Target, a bacterial response regulator from Fibrobacterota (possibly a single domain of it): MNTPPKILIIDDSHDALDMLEIMLYKEYDIMTSLNGFDGLKRAEEETPDLIITDIMMPVMDGIRLFNNLKKQSKTAHIPVIAVTSFLKKITRRSLRNIGFDAVISKPFDRKLILDTINKILLKAVPVETSNDGPQT

Starting binder, a nanobody of 117 residues: QVQLVESGGGLVQAGDSLRLSCAASGRTDGIRVLGWFRQAPGKERERVASILASSGATDYADSVKGRFTISRDNAKRTLYLQMNTLKPEDTAVYYCAAYFSPRRSYWGQGTQVTVSS

The two are predicted to dock like this:
């Protein structure tokens, strides 16, 4: 892997942004945004390889952000993980049906988020059928 | 571009405290994360503690939580690791690291910490 994948993290909580950045900084090039509007703008400008977003954010929530990302050709292909404590009103299944590539409830550990990101990014790489045995 | 020099290691007894220092020189603007890592003989290097340059938020390995504290003094360009209640299991070479990105990190030469029972 020549260039580390670029990840944009969107959450209105400074603590949440800090936690995710300090968990991920060794593996990924991290960008952060404090709201959905800034996050959408940055996604268009920087074209990250993956977006992590909270659902409950003021003004533009994570679902509205997701819908706007999918409407634009520059960002429609970018996989999106929802990381949220807001599963009381919206089920994990509902978010997956909307189209989020993964849904993770807070709190979570570093292993869970890393494994989730790697699984999603690996799916974007074509795999030769003749070499579908060992991962070498 | 960035040079890191650790100091403060030594031989101590279990239960003792030590403070490690890491002096940074060169172009330090743009550092995203500073951290302490350690490597015991025959083991892989492991993260001990990290601090975000932007906010000062910290994270610790489970094995050192409550005993070790990472901190820094921006005026002196120095990163610290206060190690309290040392155990023989803490014996390792301790490295200071500065990350600009996953692929752009700078490391010190290391300082030995030996904890005898």
């Amino acid at each position: 892997m020549n260039t580390p994948p670029k990840i944009l993290i969107i959450d209105d909580s400074h603590d949440a942004l800090d936690m995710l950045e300090i968990m991920l900084y060794k593996e990924y090039d991290i960008m952060t945004s404090l709201n959905g509007f800034d996050g959408l703008k940055r996604a268009e400008e920087e074209t990250p390889d993956l977006i992590i977003t909270d659902i409950m954010m003021p003004v533009m929530d994570g679902i509205r952000l997701f819908n706007n990302l999918k409407k634009q050709s520059k960002t429609a292909h970018i996989p999106v993980i929802a990381v949220t404590s807001f599963l009381k009103k919206i089920t994990r299944r509902s978010l997956r049906n909307i189209g989020f590539d993964a849904v993770i409830s807070k709190p979570f550990d570093r292993k869970l988020i890393l494994d989730t990101i790697n699984k999603i990014l690996l799916k974007a790489v074509p795999v030769e059928t003749s070499n579908d045995g060992p991962q070498t | 571009q960035v040079q890191l020099v650790e100091s403060g290691g030594g031989l101590v007894q279990a239960g003792d405290s030590l403070r490690l220092s890491c002096a940074a020189s060169g172009r330090t603007d743009g550092i995203r994360v500073l951290g302490w890592f350690r490597q015991a003989p025959g083991k892989e290097r492991e993260r001990v503690a990290s601090i975000l340059a932007s906010s000062g938020a910290t994270d610790y390995a489970d094995s050192v939580k409550g005993r070790f504290t990472i901190s820094r003094d921006n005026a002196k360009r120095t990163l610290y690791l206060q190690m309290n209640t040392l155990k023989p299991e803490d014996t390792a070479v301790y490295y200071c690291a500065a990350y600009f990105s996953p692929r752009r990190s700078y490391w010190g030469q290391g300082t030995q910490v030996t904890v005898s029972s």

The site centred on the target's helical residues D18, E21, I22, Y25, K26 and E27, flanked by N2, P4, P5 and Y28 in loops, D29 and I30 in a strand, and R110 in another helix. Residues are numbered sequentially along each chain, not by an antibody scheme. All structures and binding outcomes were computed rather than measured. Each variant was built on and compared with the baseline, the best design up to that point.

The first variant combined P102A and R103I in CDR3. The proline had rested against target P4, K26, E27 and Y28, while the arginine had touched N2 and P4 and hydrogen-bonded to the backbone of M1 and N2. Predicted binding was about on par with the baseline, which was retained. A102 gained a backbone hydrogen bond to target D29, whereas I103 kept only the P4 contact, so a gain and a loss may have cancelled.

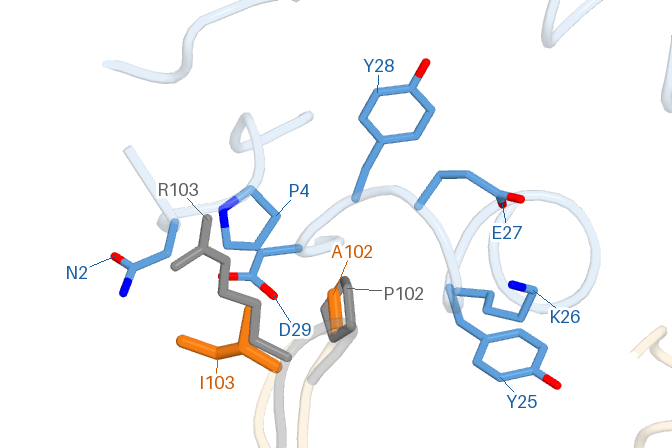
P102A and R103I beside target N2, P4 and Y25 to D29, with old side chains gray, new ones orange and target residues blue. In every panel, a dashed line is a polar contact in that particular model; only those that persist from model to model count as bonds in the text.

Next came R32K in CDR1 with L52F in CDR2. R32 had formed a salt bridge with target E21 and a hydrogen bond to the I30 backbone, and L52 had lain against D18, E21 and I22. The variant was predicted to bind far less strongly and could not be placed reliably. Lysine may lack the reach and hydrogen-bonding capacity to serve both partners, or phenylalanine may have crowded the helix.

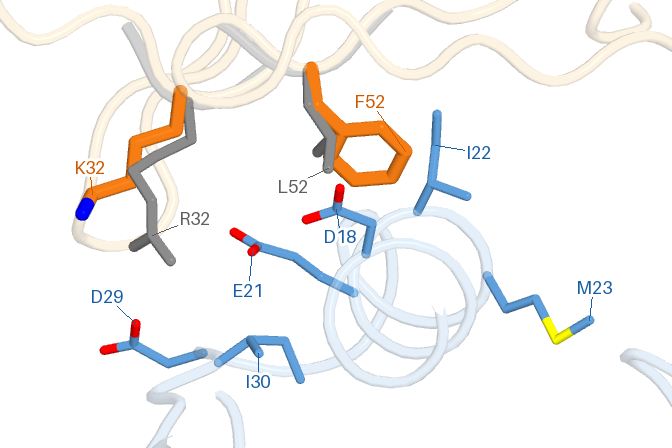
R32K and L52F laid onto the earlier pose, near target D18, E21, I22 and I30.

S101G was then paired with P102A. The serine had made no steady contact, and the proline lay against target P4 and K26 to Y28. The pair made the binder stickier in the model and entered the baseline. G101 grazed target D29, while A102 touched P4, E27 and Y28 and hydrogen-bonded to D29 through its backbone. Alanine has the amide hydrogen that proline lacks, and glycine may have helped the loop adjust.

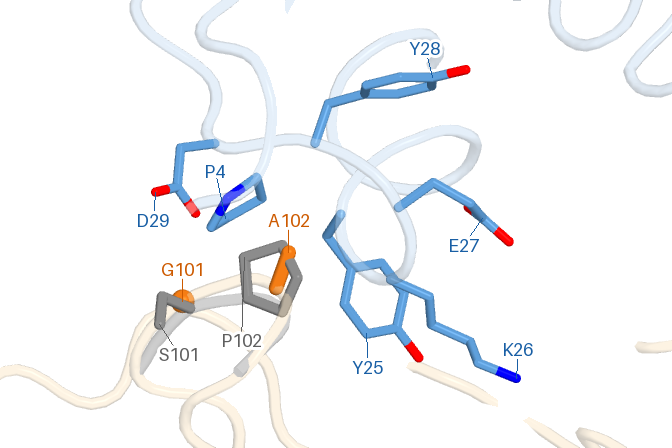
S101G and P102A near target P4 and Y25 to D29.

In CDR2, S54G altered a residue with no steady contact, and A57T one that touched target D18. Together they made predicted binding stronger, and both were carried forward. G54 remained out of contact, but T57 added a hydrogen bond to D18. A hydroxyl suits that carboxylate and offers a plausible explanation, although the two replacements were not separated.

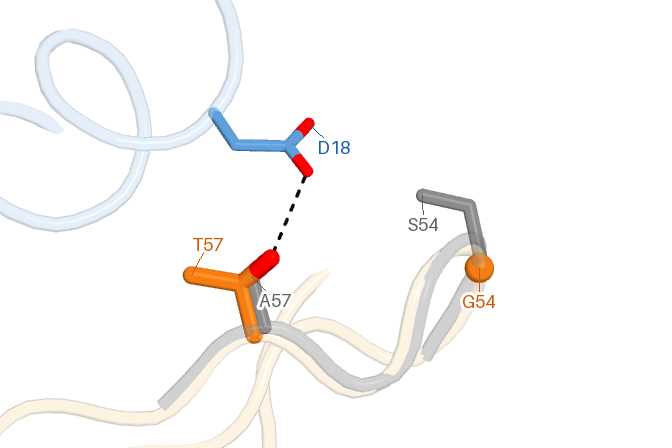
S54G and A57T with target D18.

R104Y replaced a CDR3 arginine that had no lasting contact with the target. The variant was expected to bind more weakly and was set aside. The tyrosine found no partner either, and neighbouring R103 lost its hydrogen bond to the target N2 backbone, suggesting an indirect effect on the loop.

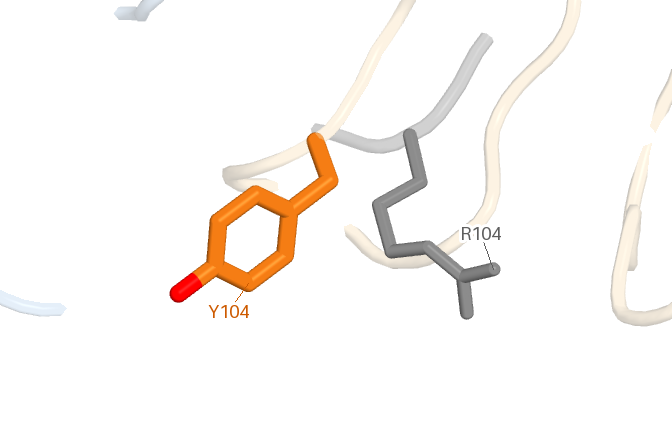
R104Y, with no target residue close enough to be drawn.

G101S and R103I replaced a glycine that grazed target D29 and an arginine that touched P4 and bonded to the N2 backbone. They weakened modelled binding and were not kept. S101 still grazed D29 and I103 still met P4, but the hydrogen bond, which an isoleucine side chain cannot make, was gone. Reduced flexibility at 101 may also have contributed.

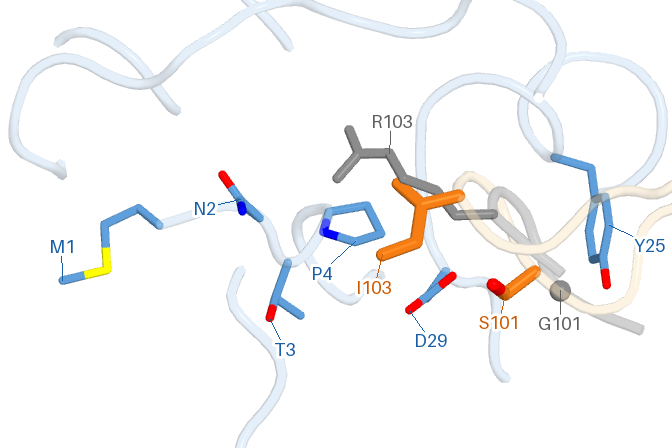
G101S and R103I near target M1 to P4, Y25 and D29.

R32V, made alone, replaced the arginine linking target E21 and I30. Predicted binding was far looser than in the baseline. The nanobody adopted a different pose, with V32 against target P5. A short, uncharged side chain can supply neither polar interaction, and these apparently helped to fix the binder's orientation.

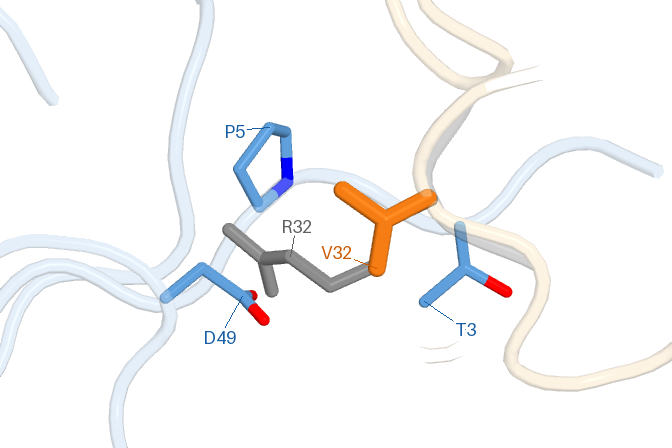
R32V near target T3, P5 and D49, with the old binder laid onto the new pose.

The next variant carried D59T and Y99T. In the baseline, D59 touched target I22 and formed a salt bridge with R110, while Y99 lay against Y25 and K26. The variant was computed to bind much less strongly, and its placement was uncertain. Threonine offers neither a negative charge nor a broad aromatic face, and either loss could have been responsible.

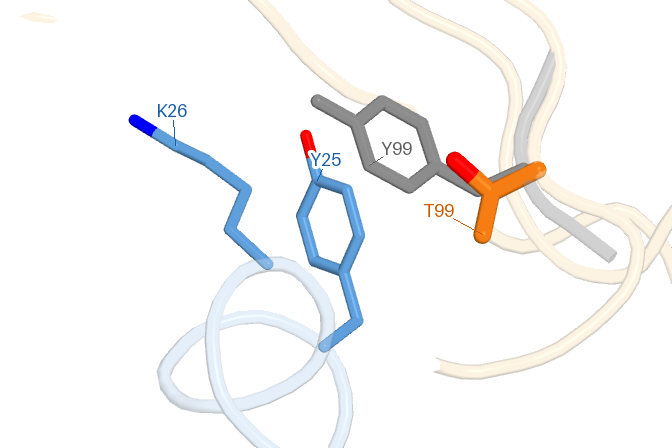
Y99T laid onto the earlier pose, beside target Y25 and K26.

S50G and I51F altered adjacent CDR2 residues. S50 had touched target I22 and Y25 and hydrogen-bonded to the latter, whereas I51 only brushed I22. The binder became far less sticky in the prediction, with no dependable pose. Glycine removed the hydroxyl that suited Y25, and phenylalanine may have disturbed the nanobody's own packing.

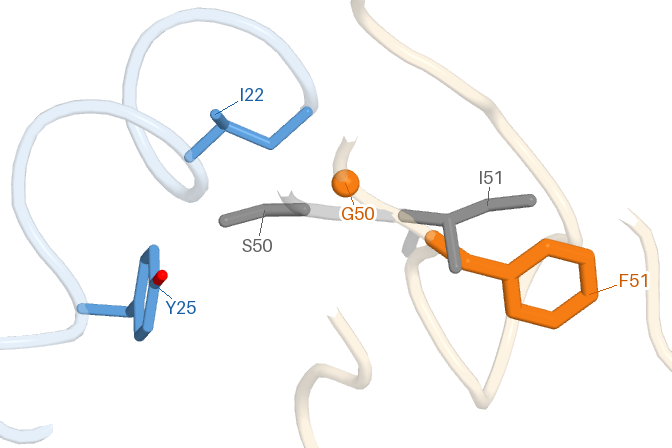
S50G and I51F beside target I22 and Y25.

R32N with D59Q replaced the binder's salt-bridge partners for target E21 and R110, respectively. This made computed binding much weaker, and no reliable complex emerged. Neutral amides can form hydrogen bonds but cannot pair charges, so polarity alone seemed insufficient at one or both positions.

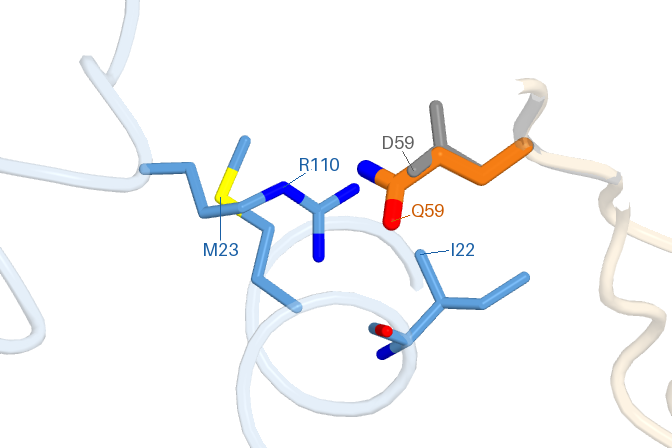
D59Q laid onto the earlier pose, near target I22, M23 and R110.

V33I added one methyl group to a CDR1 residue resting on target Y25. The variant was expected to bind far more weakly. I33 still touched Y25, but binder Y99 lost target K26 and R103 lost its bond to the N2 backbone. The extra bulk probably displaced CDR3, implying little spare room around Y25.

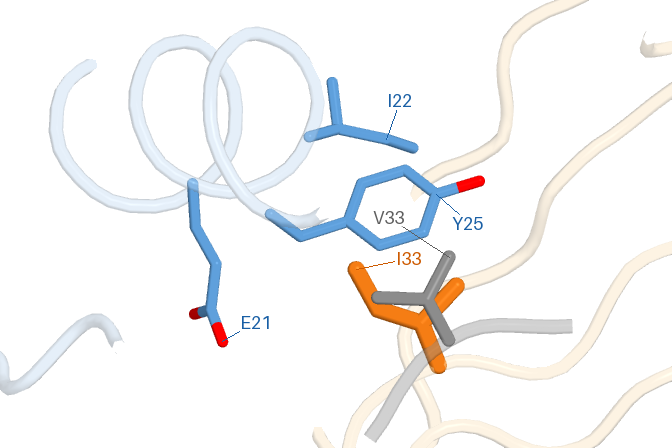
V33I beside target E21, I22 and Y25.

A102P restored proline where alanine had touched target P4, E27 and Y28 and bonded to D29. The reversion weakened predicted binding, so alanine stayed. Proline touched all four residues but made no backbone hydrogen bond. This single change showed that alanine contributed in its own right, most likely through that bond.

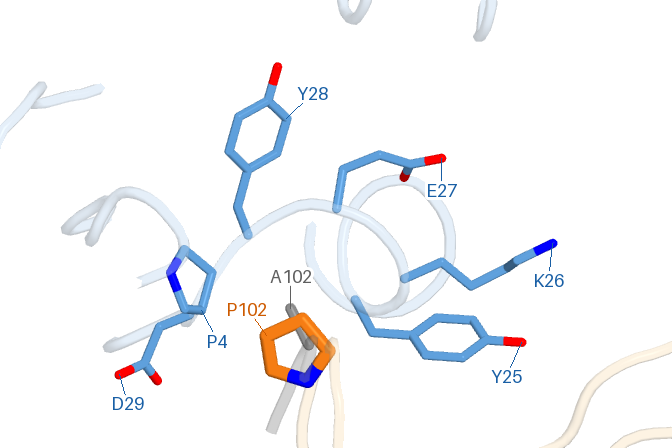
A102P near target P4 and Y25 to D29.

R32Y and R103H replaced two arginines, the first engaging target E21 and I30, the second N2 and P4. Binding was predicted to be much looser, without a trustworthy pose. Tyrosine cannot form the salt bridge, and histidine is shorter and mostly neutral. The earlier variants pointed to position 32 as the likelier cause.

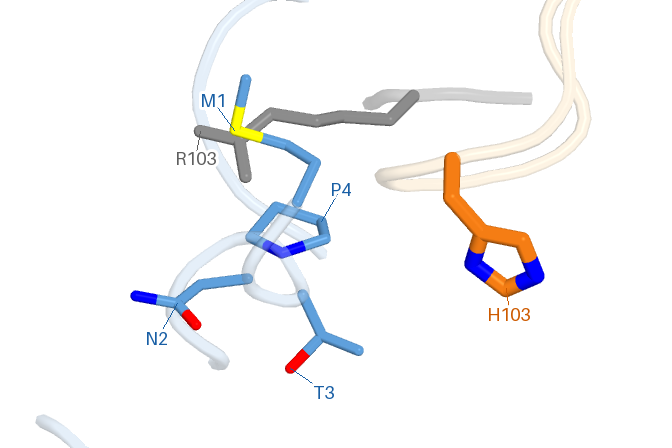
R103H laid onto the earlier pose, near target M1 to P4.

T58W accompanied A102M. The threonine had only skimmed target I22, while the alanine met P4, E27, Y28 and D29. The variant was modelled as binding far less strongly. W58 made no steady contact, and M102 touched just P4 and D29, without the backbone hydrogen bond. Methionine may have been too large to let the loop settle, though a cost from tryptophan could not be excluded.

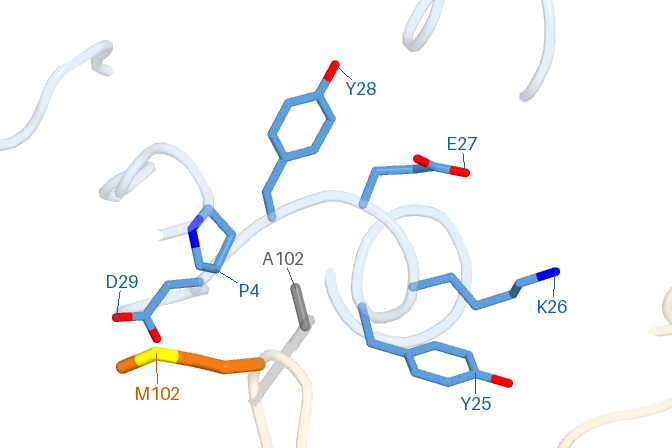
A102M near target P4 and Y25 to D29.

S50G returned with I51N, again replacing the serine bonded to target Y25 and the isoleucine at the edge of I22. The pair left the binder much less sticky in the model. The pose shifted, both new residues merely grazed target L122, and binder A102 lost target E27. The missing hydroxyl was common to both variants at these positions, but so was the loss of isoleucine, which probably supported the fold.

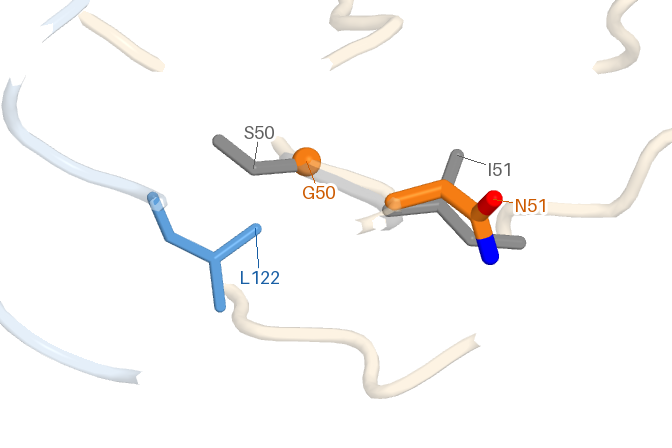
S50G and I51N near target L122, with the old binder laid onto the new pose.

S105P changed a CDR3 serine with no steady target contact. It made predicted binding stronger and joined the baseline. The proline also stayed clear of the target, but binder R103 gave up its bond to N2, came to lie against E27, and hydrogen-bonded to the backbone of both K26 and E27. By restricting the loop, proline may have favoured this arrangement.

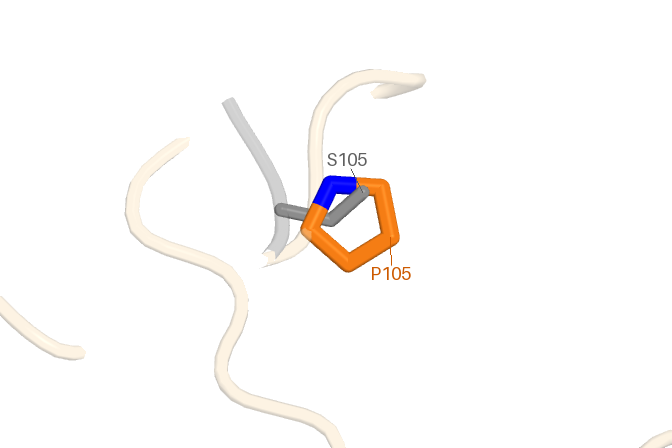
S105P, with no target residue close enough to be drawn.

R32T put a small hydroxyl-bearing residue in place of the arginine that engaged target E21 and I30. The variant was expected to bind far more weakly, and no convincing pose was found. Like valine, threonine presumably lacked the length and charge to bridge them.

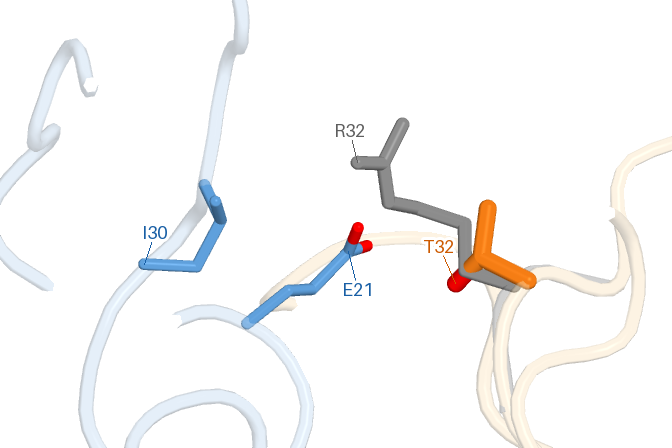
R32T laid onto the earlier pose, near target E21 and I30.

L52G and T57A replaced the leucine covering target D18, E21 and I22 and the threonine hydrogen-bonded to D18. They greatly weakened modelled binding and left the pose undetermined. Because earlier designs had docked with alanine at 57, losing the leucine's nonpolar surface was probably the greater cost.

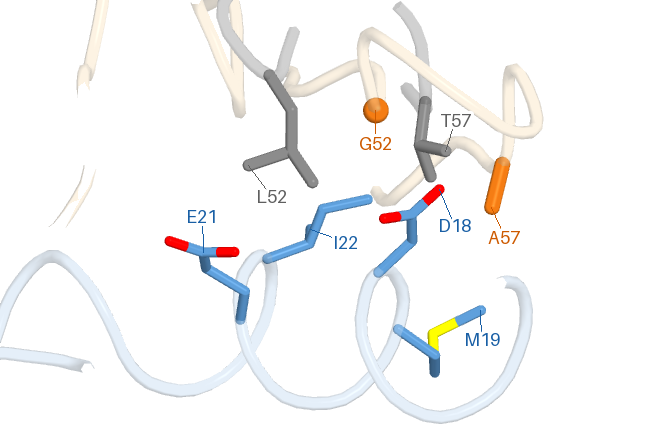
L52G and T57A beside target D18, M19, E21 and I22.

The best design carried S54G, A57T, S101G, P102A and S105P. It had a confidently modelled interface and was predicted to bind far more strongly than the starting nanobody.

Final sequence: QVQLVESGGGLVQAGDSLRLSCAASGRTDGIRVLGWFRQAPGKERERVASILAGSGTTDYADSVKGRFTISRDNAKRTLYLQMNTLKPEDTAVYYCAAYFGARRPYWGQGTQVTVSS

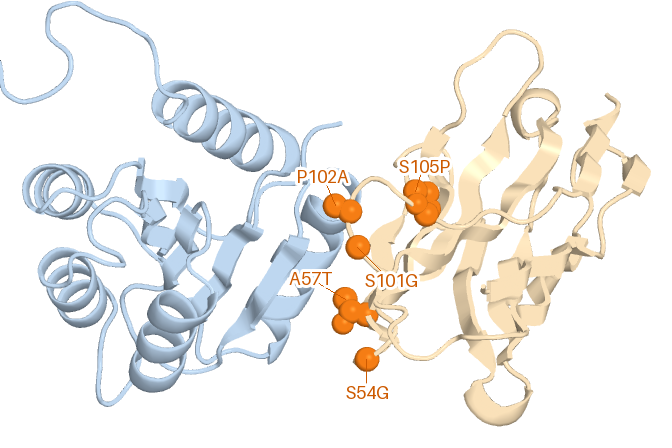
The final complex, with the target pale blue, the binder pale orange and side chains that differ from the start as orange spheres.

Overall, the predictions favoured arginine at binder position 32, bridging target E21 and the I30 backbone, and every variant lacking it fared far worse. Around target I22, Y25 and K26, they favoured a close fit from binder V33, S50, L52 and Y99, supported by framework F37, although only V33 was tested alone. Hydroxyls at binder 55 and 57 suited target D18, and the acidic D59 complemented target R110. Binder R47 lay near that same positive charge, a possible repulsion that went untested.

In CDR3, the predictions favoured a small residue with a free backbone amide at 102, facing target D29 and preceded by glycine. They also favoured proline at 105 alongside arginine at 103, which formed a salt bridge with target E27 in the final model. The changes to avoid were removing the charged anchors, adding bulk at 33 or 102, stripping the side chains at 50 or 52, and placing aromatic residues at 51, 58 or 104, with the caveat that several of these were seen only in pairs.